Fitting a nanobody to the strands of a lipocalin-like protein

The chemical problem at this site was to cover a stretch of β-strands and loops on which small residues, such as Ala35 and Ala42, lay among aromatic, polar and charged ones. A binder had to bury the nonpolar patches while leaving the polar groups with partners. The target was a lipocalin-like domain-containing protein from Mucilaginibacter, and the binder was a 125-residue nanobody. All structures, and all gains, losses and ties in binding, were computed rather than measured.

Target sequence: MKTILKIILLPISLWTACTSNKTTGFTPGTYVNHAESTYSVADDTLKISADYQITRRTTYHRTNGQPKHLTKHFTGVWDENKQVLTLTQTGTVLLFRPAEKTLLLGNSIYRKIN

Starting nanobody: EVQLLESGGGLVQPGGSLRLSCAASGRTSSIEAMGWFRQAPGKGREFVATIEWSDGSTYYGDSVKGRFTISRDNSKNTAYLQMNSLRAEDTAVYYCAAVDSDIYFPDRDNFYPYWGQGTQVTVSS

Co-folded model of the target and the binder:
């Protein structure tokens, strides 16, 4: 009595690639703002990574003071429909304007340089 | 997270006075400064005044110097804006703002992470 050998093909599981939280669009990059007032001069840089990590570097001085530097780190949550990145630490909203190559933080315009 | 609640807005005649309050709640121990900005219809947000929490140092916009006084009550986590000699150009929505780091930019709205919803001040005869 010959036993019939059946080849059992195991189902190939399709890997559903869970893509990272990387963006492929405008948002990653370096954004700069320069501002002067009665009290101070500041150069502010927002460096935004593809996974929505933000490094803010500010170089500033009081009108009669020495230059100082401040660095802060934030995590952002992206909303594609609204074109906003919300910083989880503070609820601060960055509004992105790709056509103008800028973002807005309140009334302040940051220009994308790379 | 810090929440800010403004009060004291309203209608007032030219030359009159009004006092605004801004009460902070939530993680109030992190507050380093509180201040006021205002926005008239069709205009950008304008700096009004800021007070440093630790030493009480004050900063004023040029348009309000000598007329407005900012003060604080640290035990109530509250800032006050006394507005005297009010003019029609003071008509705006007044926003309270707070910062949780060293304040080196008292007059720049992009360095204030926390904002109230605003209170209307109308100066009209």
């Amino acid at each position: 009595m010959k036993t019939i050998l059946k080849i059992i093909l195991l189902p190939i599981s399709l890997w559903t690639a869970c893509t990272s939280n990387k963006t492929t669009g405008f948002t990653p990059g370096t954004y700069v703002n320069h501002a002067e007032s009665t009290y101070s001069v500041a150069d502010d840089t927002l460096k935004i990574s593809a996974d929505y990590q933000i490094t803010r570097r500010t170089t500033y001085h009081r009108t009669n003071g020495q230059p100082k530097h401040l660095t802060k780190h934030f995590t952002g949550v992206w909303d594609e429909n609204k074109q906003v990145l919300t910083l989880t630490q503070t609820g601060t909203v960055l509004l992105f304007r790709p056509a103008e190559k800028t973002l807005l933080l309140g009334n302040s315009i940051y220009r994308k340089i790379n | 997270e810090v929440q800010l609640l403004e009060s004291g807005g309203g209608l007032v005649q030219p030359g009159g006075s009004l006092r605004l309050s801004c009460a902070a709640s939530g993680r109030t121990s992190s507050i380093e400064a509180m201040g006021w900005f205002r926005q008239a219809p069709g205009k950008g947000r304008e700096f009004v005044a800021t007070i440093e929490w630790s030493d009480g140092s004050t900063y004023y916009g040029d348009s309000v110097k000598g007329r407005f006084t900012i003060s604080r009550d640290n035990s109530k986590n509250t800032a006050y804006l006394q507005m005297n000699s009010l003019r029609a150009e003071d008509t705006a929505v007044y926003y309270c703002a707070a910062v949780d780091s060293d304040i080196y930019f008292p007059d720049r709205d992009n360095f204030y992470p926390y904002w109230g919803q605003g209170t209307q001040v109308t100066v009209s005869s």

Residues are numbered sequentially along each chain, not by an antibody scheme. Each mutant was made from, and compared with, the best design up to that point, called the working design.

1. The P113A change removed a CDR3 proline that lay against target Thr90. The substitution reduced predicted affinity for the target. The mutant could not be placed reliably, so the cause was unclear, although in this sequence the proline ring may have helped to steady the loop.

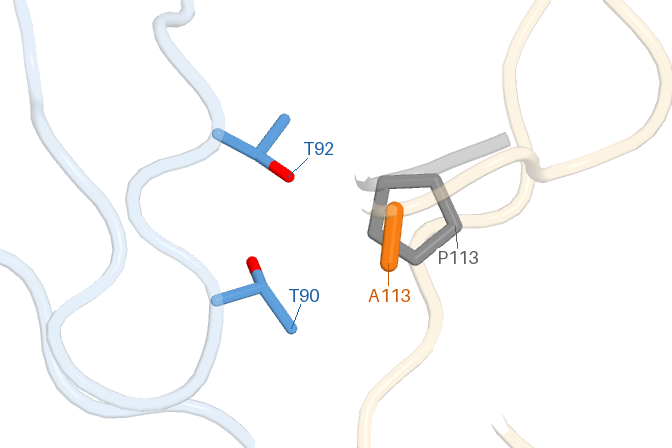
P113A overlaid on the earlier pose near Thr90 and Thr92, with the old side chain gray, the new one orange and target residues blue. The close-ups each come from a single predicted structure, whose polar contacts are dashed; the text goes by what most predictions agree on, which may be fewer bonds.

2. R108N shortened a CDR3 arginine that touched target Ala35 and Glu36 and hydrogen-bonded to Ser40 and the backbone of Ala35 and Ser40. The model expected binding to fall. No dependable arrangement of the complex emerged, and asparagine was probably too short to reach the same partners.

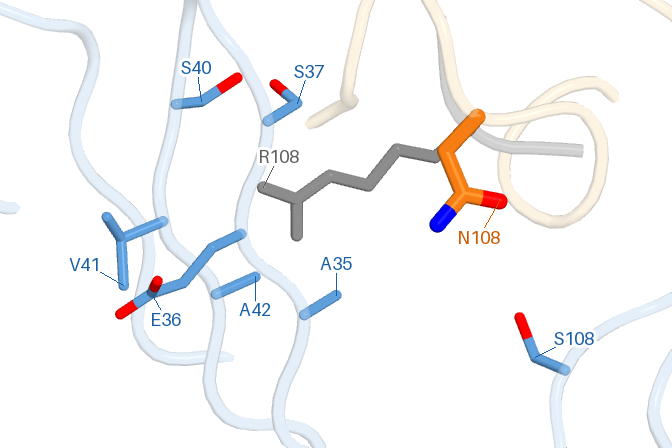
R108N beside target Ala35, Glu36 and Ser40.

3. In CDR2, Y59R replaced a tyrosine that rested on target Tyr39 and hydrogen-bonded to target Arg62. Predicted affinity turned out much higher, and the mutant became the working design. Arg59 itself made no lasting contact. Binder Glu52 lost its salt bridge to Arg62 and binder Tyr60 its backbone bond to Tyr39, while in CDR3 Asp102 paired with target Lys68 and Phe105 left target Thr58 and gained Ala35 and Glu36. The benefit therefore seemed indirect, perhaps because loosening CDR2 let CDR3 settle better.

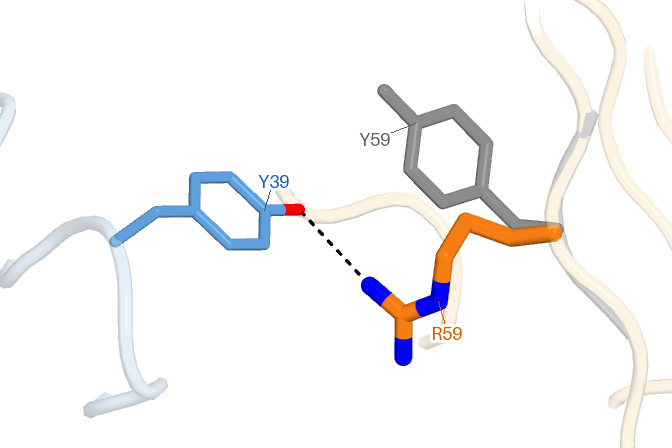
Y59R near target Tyr39, with the old binder overlaid on the new pose.

4. R108Q put a neutral amide in place of the arginine, which now touched target Ala35 and bonded to the Glu36 backbone. The change was expected to weaken binding greatly. Glutamine only grazed those residues, suggesting that a polar side chain needed arginine's reach or charge to be useful here.

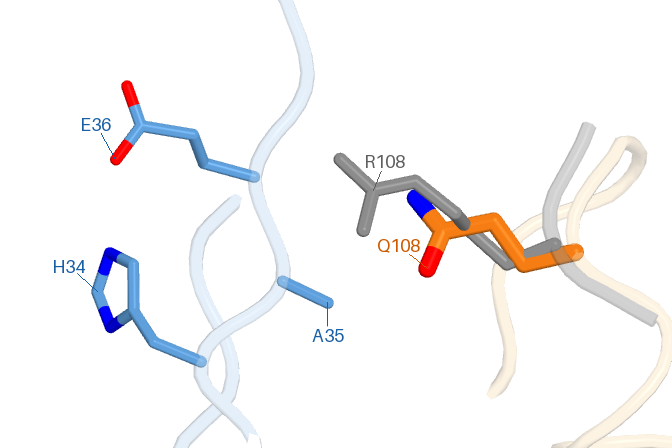
R108Q beside target His34, Ala35 and Glu36.

5. I103Y enlarged a CDR3 isoleucine that lay across target Thr58, Tyr60, Lys68 and Leu70. Carrying it, the binder was predicted to bind worse than the working design. The tyrosine kept Tyr60 and Leu70 and added a backbone hydrogen bond to Tyr60, but lost Thr58 and Lys68, and binder Phe105 parted from target Tyr60. A flat ring apparently fitted this patch less well than a compact, branched group.

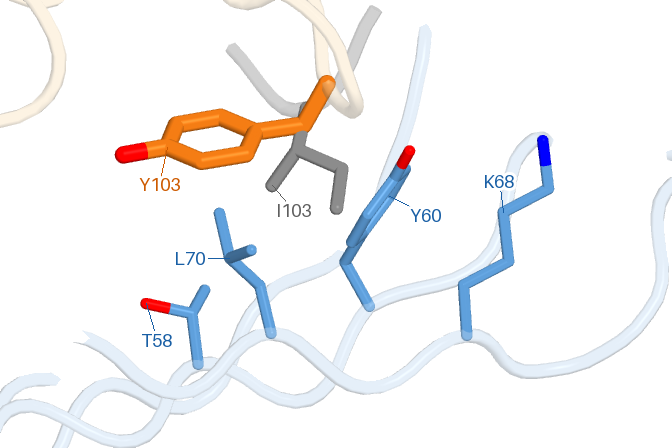
I103Y among target Thr58, Tyr60, Lys68 and Leu70.

6. F111L exchanged the CDR3 ring covering target Ala35 and Ala42 for an aliphatic side chain. The substitution sharply reduced predicted affinity. The model found no convincing way to dock the mutant. Alanines leave room above a strand, and leucine may have filled too little of it.

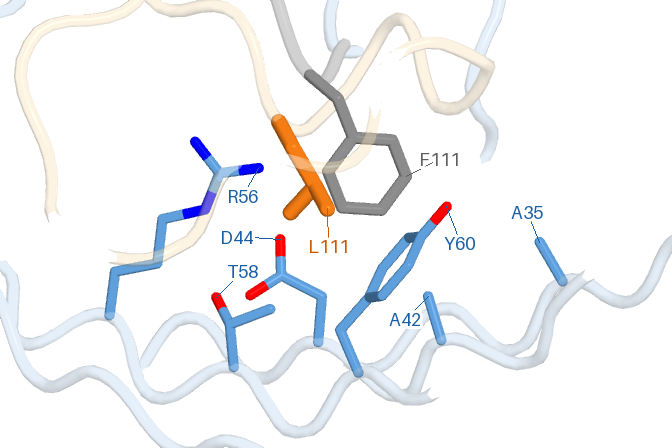
F111L near target Ala35, Ala42, Arg56 and Thr58.

7. D109N removed the charge from a CDR3 aspartate that touched target Gly106 and hydrogen-bonded to the Asn107 backbone. The model expected binding to fall steeply, and the mutant's position was uncertain. Since the two side chains are nearly the same size, the carboxylate probably mattered, perhaps as the stronger hydrogen-bond acceptor.

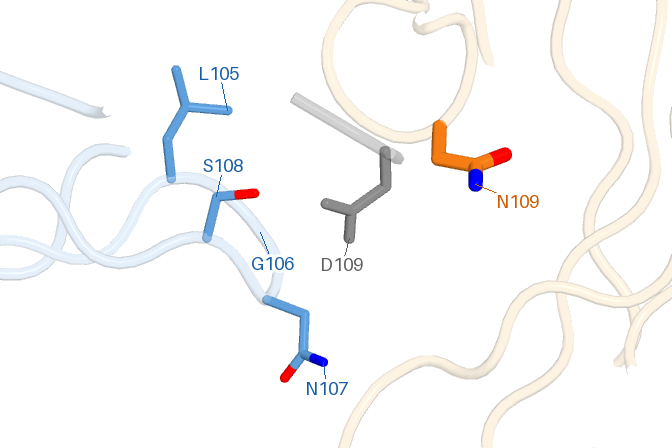
D109N overlaid on the earlier pose beside target Gly106 and Asn107.

8. F105W enlarged the CDR3 phenylalanine nestled among target Ala35, Glu36, Ser37, Ser40, Val41, Ala42 and Tyr60. Predicted affinity turned out far lower. No trustworthy complex was obtained, and the indole was probably too large for so closely bounded a space.

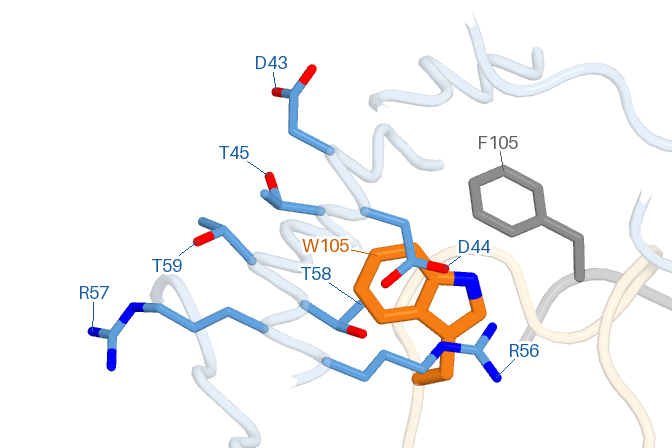
F105W overlaid on the earlier pose near target Asp44, Arg56 and Thr58.

9. N110Q added a methylene to a CDR3 asparagine that touched target Leu105 and hydrogen-bonded to target Ser108 and Tyr110 and, through its backbone, to Arg56. The change was expected to improve binding, and it was carried forward. Glutamine gave up the Leu105 contact but kept those hydrogen bonds and added one to target Asn33, which the extra length presumably brought within reach. Elsewhere, binder Arg59 and Tyr104 settled against target Tyr39.

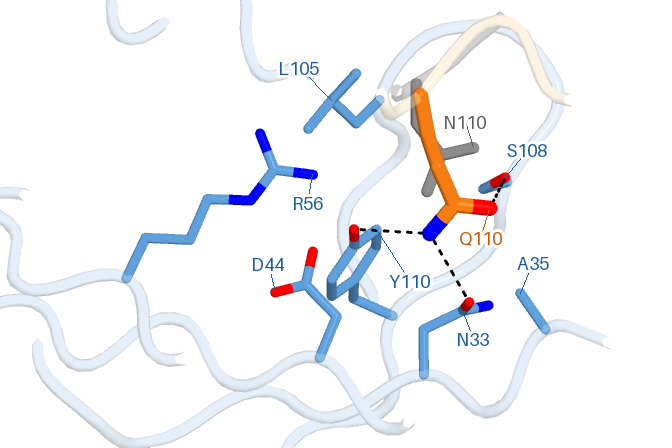
N110Q among target Asn33, Arg56, Ser108 and Tyr110.

10. F111W placed a larger ring system where phenylalanine covered target Ala35 and Ala42. Carrying it, the binder was predicted to bind much worse than the working design, and it adopted no well-defined pose. Taken with the leucine mutant, this suggested a space matched to a phenyl ring in both size and shape.

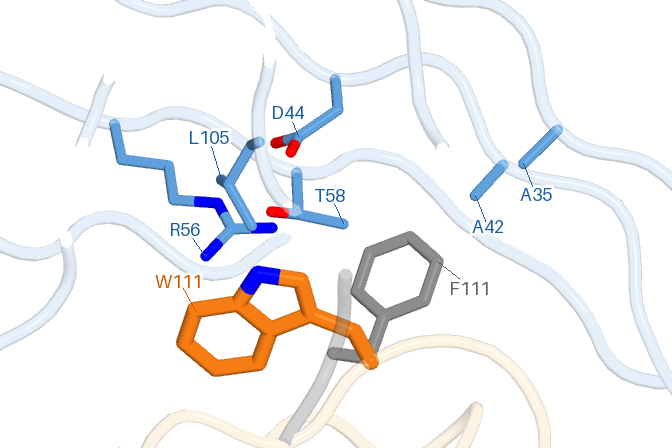
F111W overlaid on the earlier pose near target Ala35, Ala42 and Arg56.

11. F105Y added a hydroxyl to the ring that contacted target Ala35 to Ser37 and Ser40 to Ala42. The substitution greatly reduced predicted affinity. Tyrosine kept Ser40 and Ala42 and touched target Tyr60, but lost the rest, while neighboring binder Tyr104 lost its hold on target Tyr39 and Ser40. Even a hydroxyl seemed enough to displace the ring and disturb the loop.

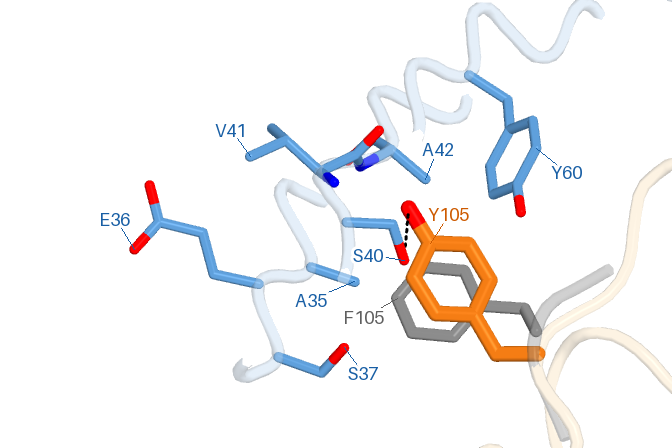
F105Y among target Ala35, Ser37, Ser40, Ala42 and Tyr60.

12. R108I put a branched hydrocarbon in place of the arginine, which at this stage touched target Ala35 and hydrogen-bonded to target Ser108. The model expected a large fall in binding and could not settle on a pose. Arginine's partners had varied between designs, but its long reach to a hydrogen bond had persisted, and isoleucine could not supply that.

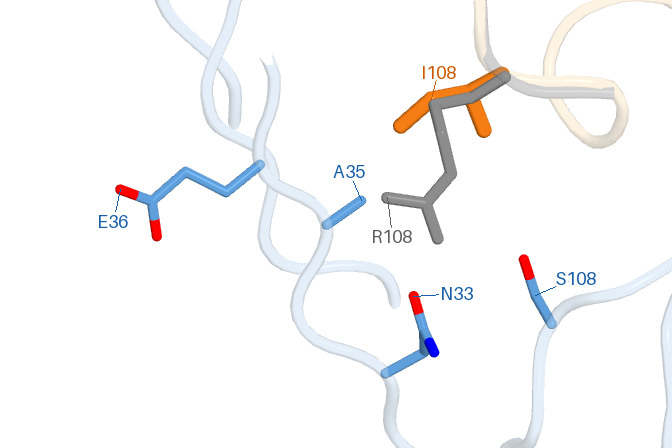
R108I overlaid on the earlier pose near target Ala35, Glu36 and Ser108.

13. Q110S shortened the glutamine whose side chain bonded to target Asn33, Ser108 and Tyr110. Predicted affinity turned out much lower. Serine retained Ser108 and the backbone bond to Arg56 and touched Leu105, but was apparently too short for Asn33 and Tyr110. Binder Arg59 also came close to the like-charged target Arg62, which may have added to the cost.

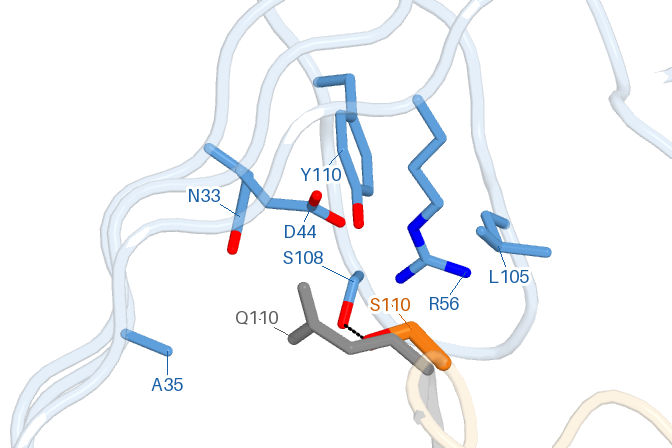
Q110S among target Asn33, Leu105, Ser108 and Tyr110.

14. I103R introduced a positive charge where isoleucine lay on target Thr58, Tyr60 and Leu70. The change was expected to weaken binding severely. The modelled complex was too uncertain to interpret, but arginine plausibly suited neither this largely nonpolar patch nor the nearby target lysines, Lys68 and Lys72.

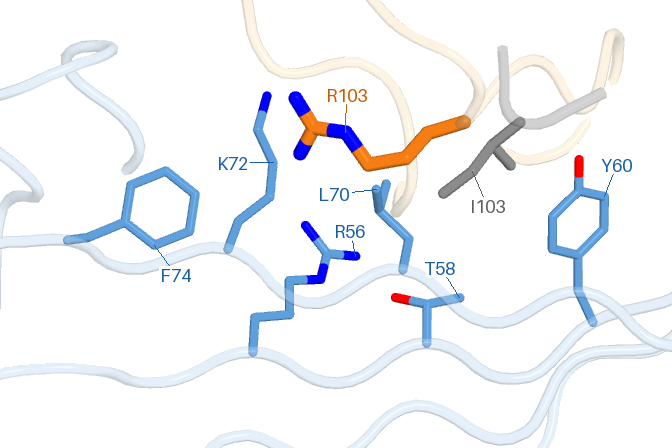
I103R overlaid on the earlier pose near target Thr58, Tyr60, Leu70 and Lys72.

15. Q110Y substituted a phenol for the amide that linked target Asn33, Ser108 and Tyr110. Carrying it, the binder was predicted to bind far worse than the working design. No credible placement was found. A rigid, bulky ring probably could not reproduce the bonds of a flexible amide, which both donates and accepts them.

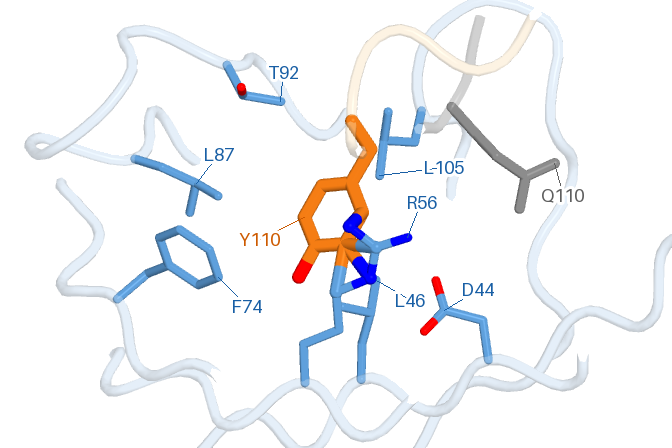
Q110Y near target Asp44, Arg56 and Leu105.

16. Y114R replaced a tyrosine at the end of CDR3 that leaned on target Thr90. The substitution was about neutral with respect to predicted affinity, so tyrosine stayed. Arginine only brushed Gln89 and Thr90. The salt bridge from binder Glu52 to target Arg62 returned while one from binder Asp100 to target Lys72 disappeared, and such shifts may have offset each other.

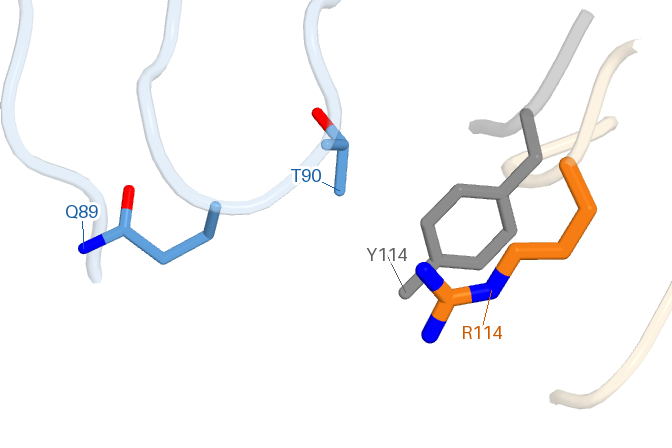
Y114R beside target Gln89 and Thr90.

17. P113A again removed the proline lying against target Thr90, this time in a binder containing Arg59 and Gln110. The model expected binding to rise, and the mutant became the working design. The backbone of Ala113 hydrogen-bonded to target Thr92, possibly through the amide hydrogen that proline lacks. Binder Arg59 also gained a hydrogen bond to target Tyr39, although binder Asp107 lost its bond to Ser37. The contrast with the first mutant suggested that alanine helped only once the earlier changes had adjusted the pose.

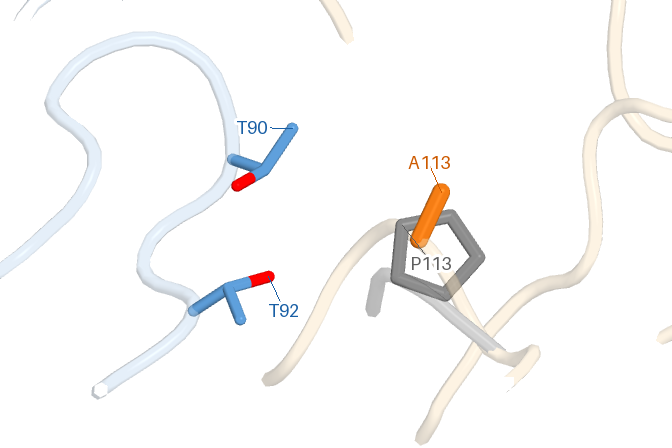
P113A beside target Thr90 and Thr92.

18. Y114W enlarged the aromatic side chain resting on target Thr90. Predicted affinity turned out essentially unchanged, and the change was not kept. Tryptophan hardly met Thr90, which, together with the arginine mutant, implied that this contact contributed little.

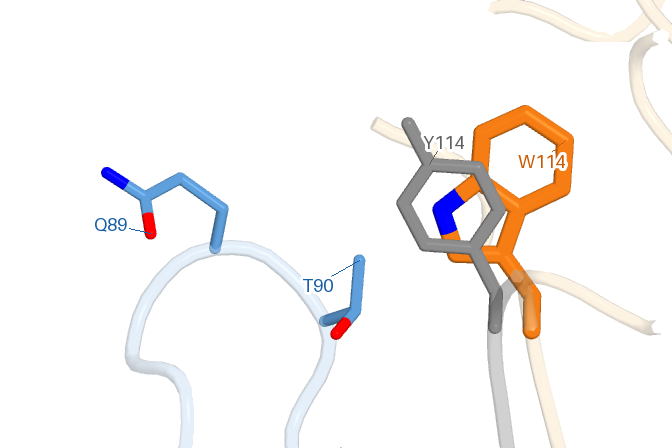
Y114W beside target Gln89 and Thr90.

19. R59K exchanged one positive side chain for another where arginine lay against target Tyr39 and hydrogen-bonded to it. The change was expected to leave binding about as it was, and arginine was retained. Lysine kept the packing without the hydrogen bond, and the backbones of binder Trp115 and target Thr90 became bonded. The guanidinium group thus appeared dispensable.

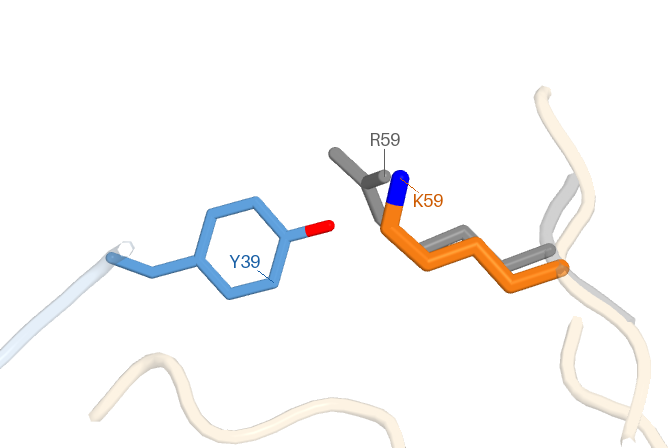
R59K beside target Tyr39.

The best design overall combined Y59R, N110Q and P113A. It was predicted to bind far better than the starting nanobody, and its interface was modelled with confidence.

Final nanobody: EVQLLESGGGLVQPGGSLRLSCAASGRTSSIEAMGWFRQAPGKGREFVATIEWSDGSTRYGDSVKGRFTISRDNSKNTAYLQMNSLRAEDTAVYYCAAVDSDIYFPDRDQFYAYWGQGTQVTVSS

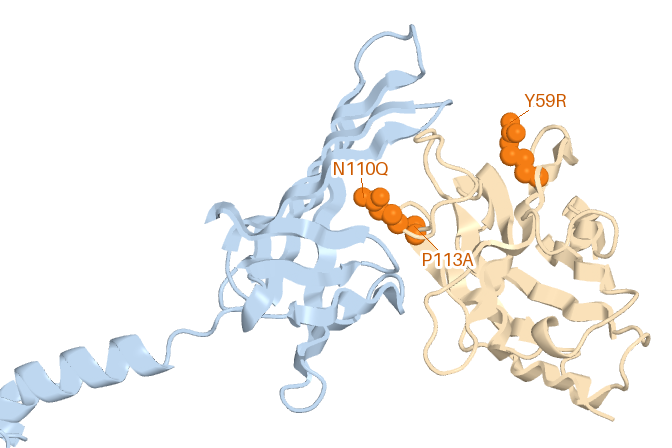
The final complex, with the target pale blue, the binder pale orange and the side chains changed by Y59R, N110Q and P113A as orange spheres.

The predictions favored an interface carried by CDR3, with closely sized nonpolar groups on the target's strands. These were binder Phe105 among target Ala35 to Ser37 and Ser40 to Ala42, Phe111 over Ala35, and Ile103 on Thr58 and Tyr60. Around them, the favored polar residues of the binder were a long, charged Arg108 reaching the target's Glu36 backbone, an acidic Asp109 at the Gly106–Asn107 loop, and Gln110 spanning Asn33, Ser108 and Tyr110. Binder Asp100 and Asp102 paired with target Lys72 and Lys68, though neither was varied.

At the margins, the predictions preferred arginine to tyrosine at binder position 59, with lysine about as good, and were indifferent among the residues tried at 114. They favored alanine at 113 only with Arg59 and Gln110 in place. They argued against larger rings at 105 and 111, leucine at 111, tyrosine or arginine at 103, shorter neutral residues at 108, loss of the charge at 109, and either a very short or an aromatic side chain at 110.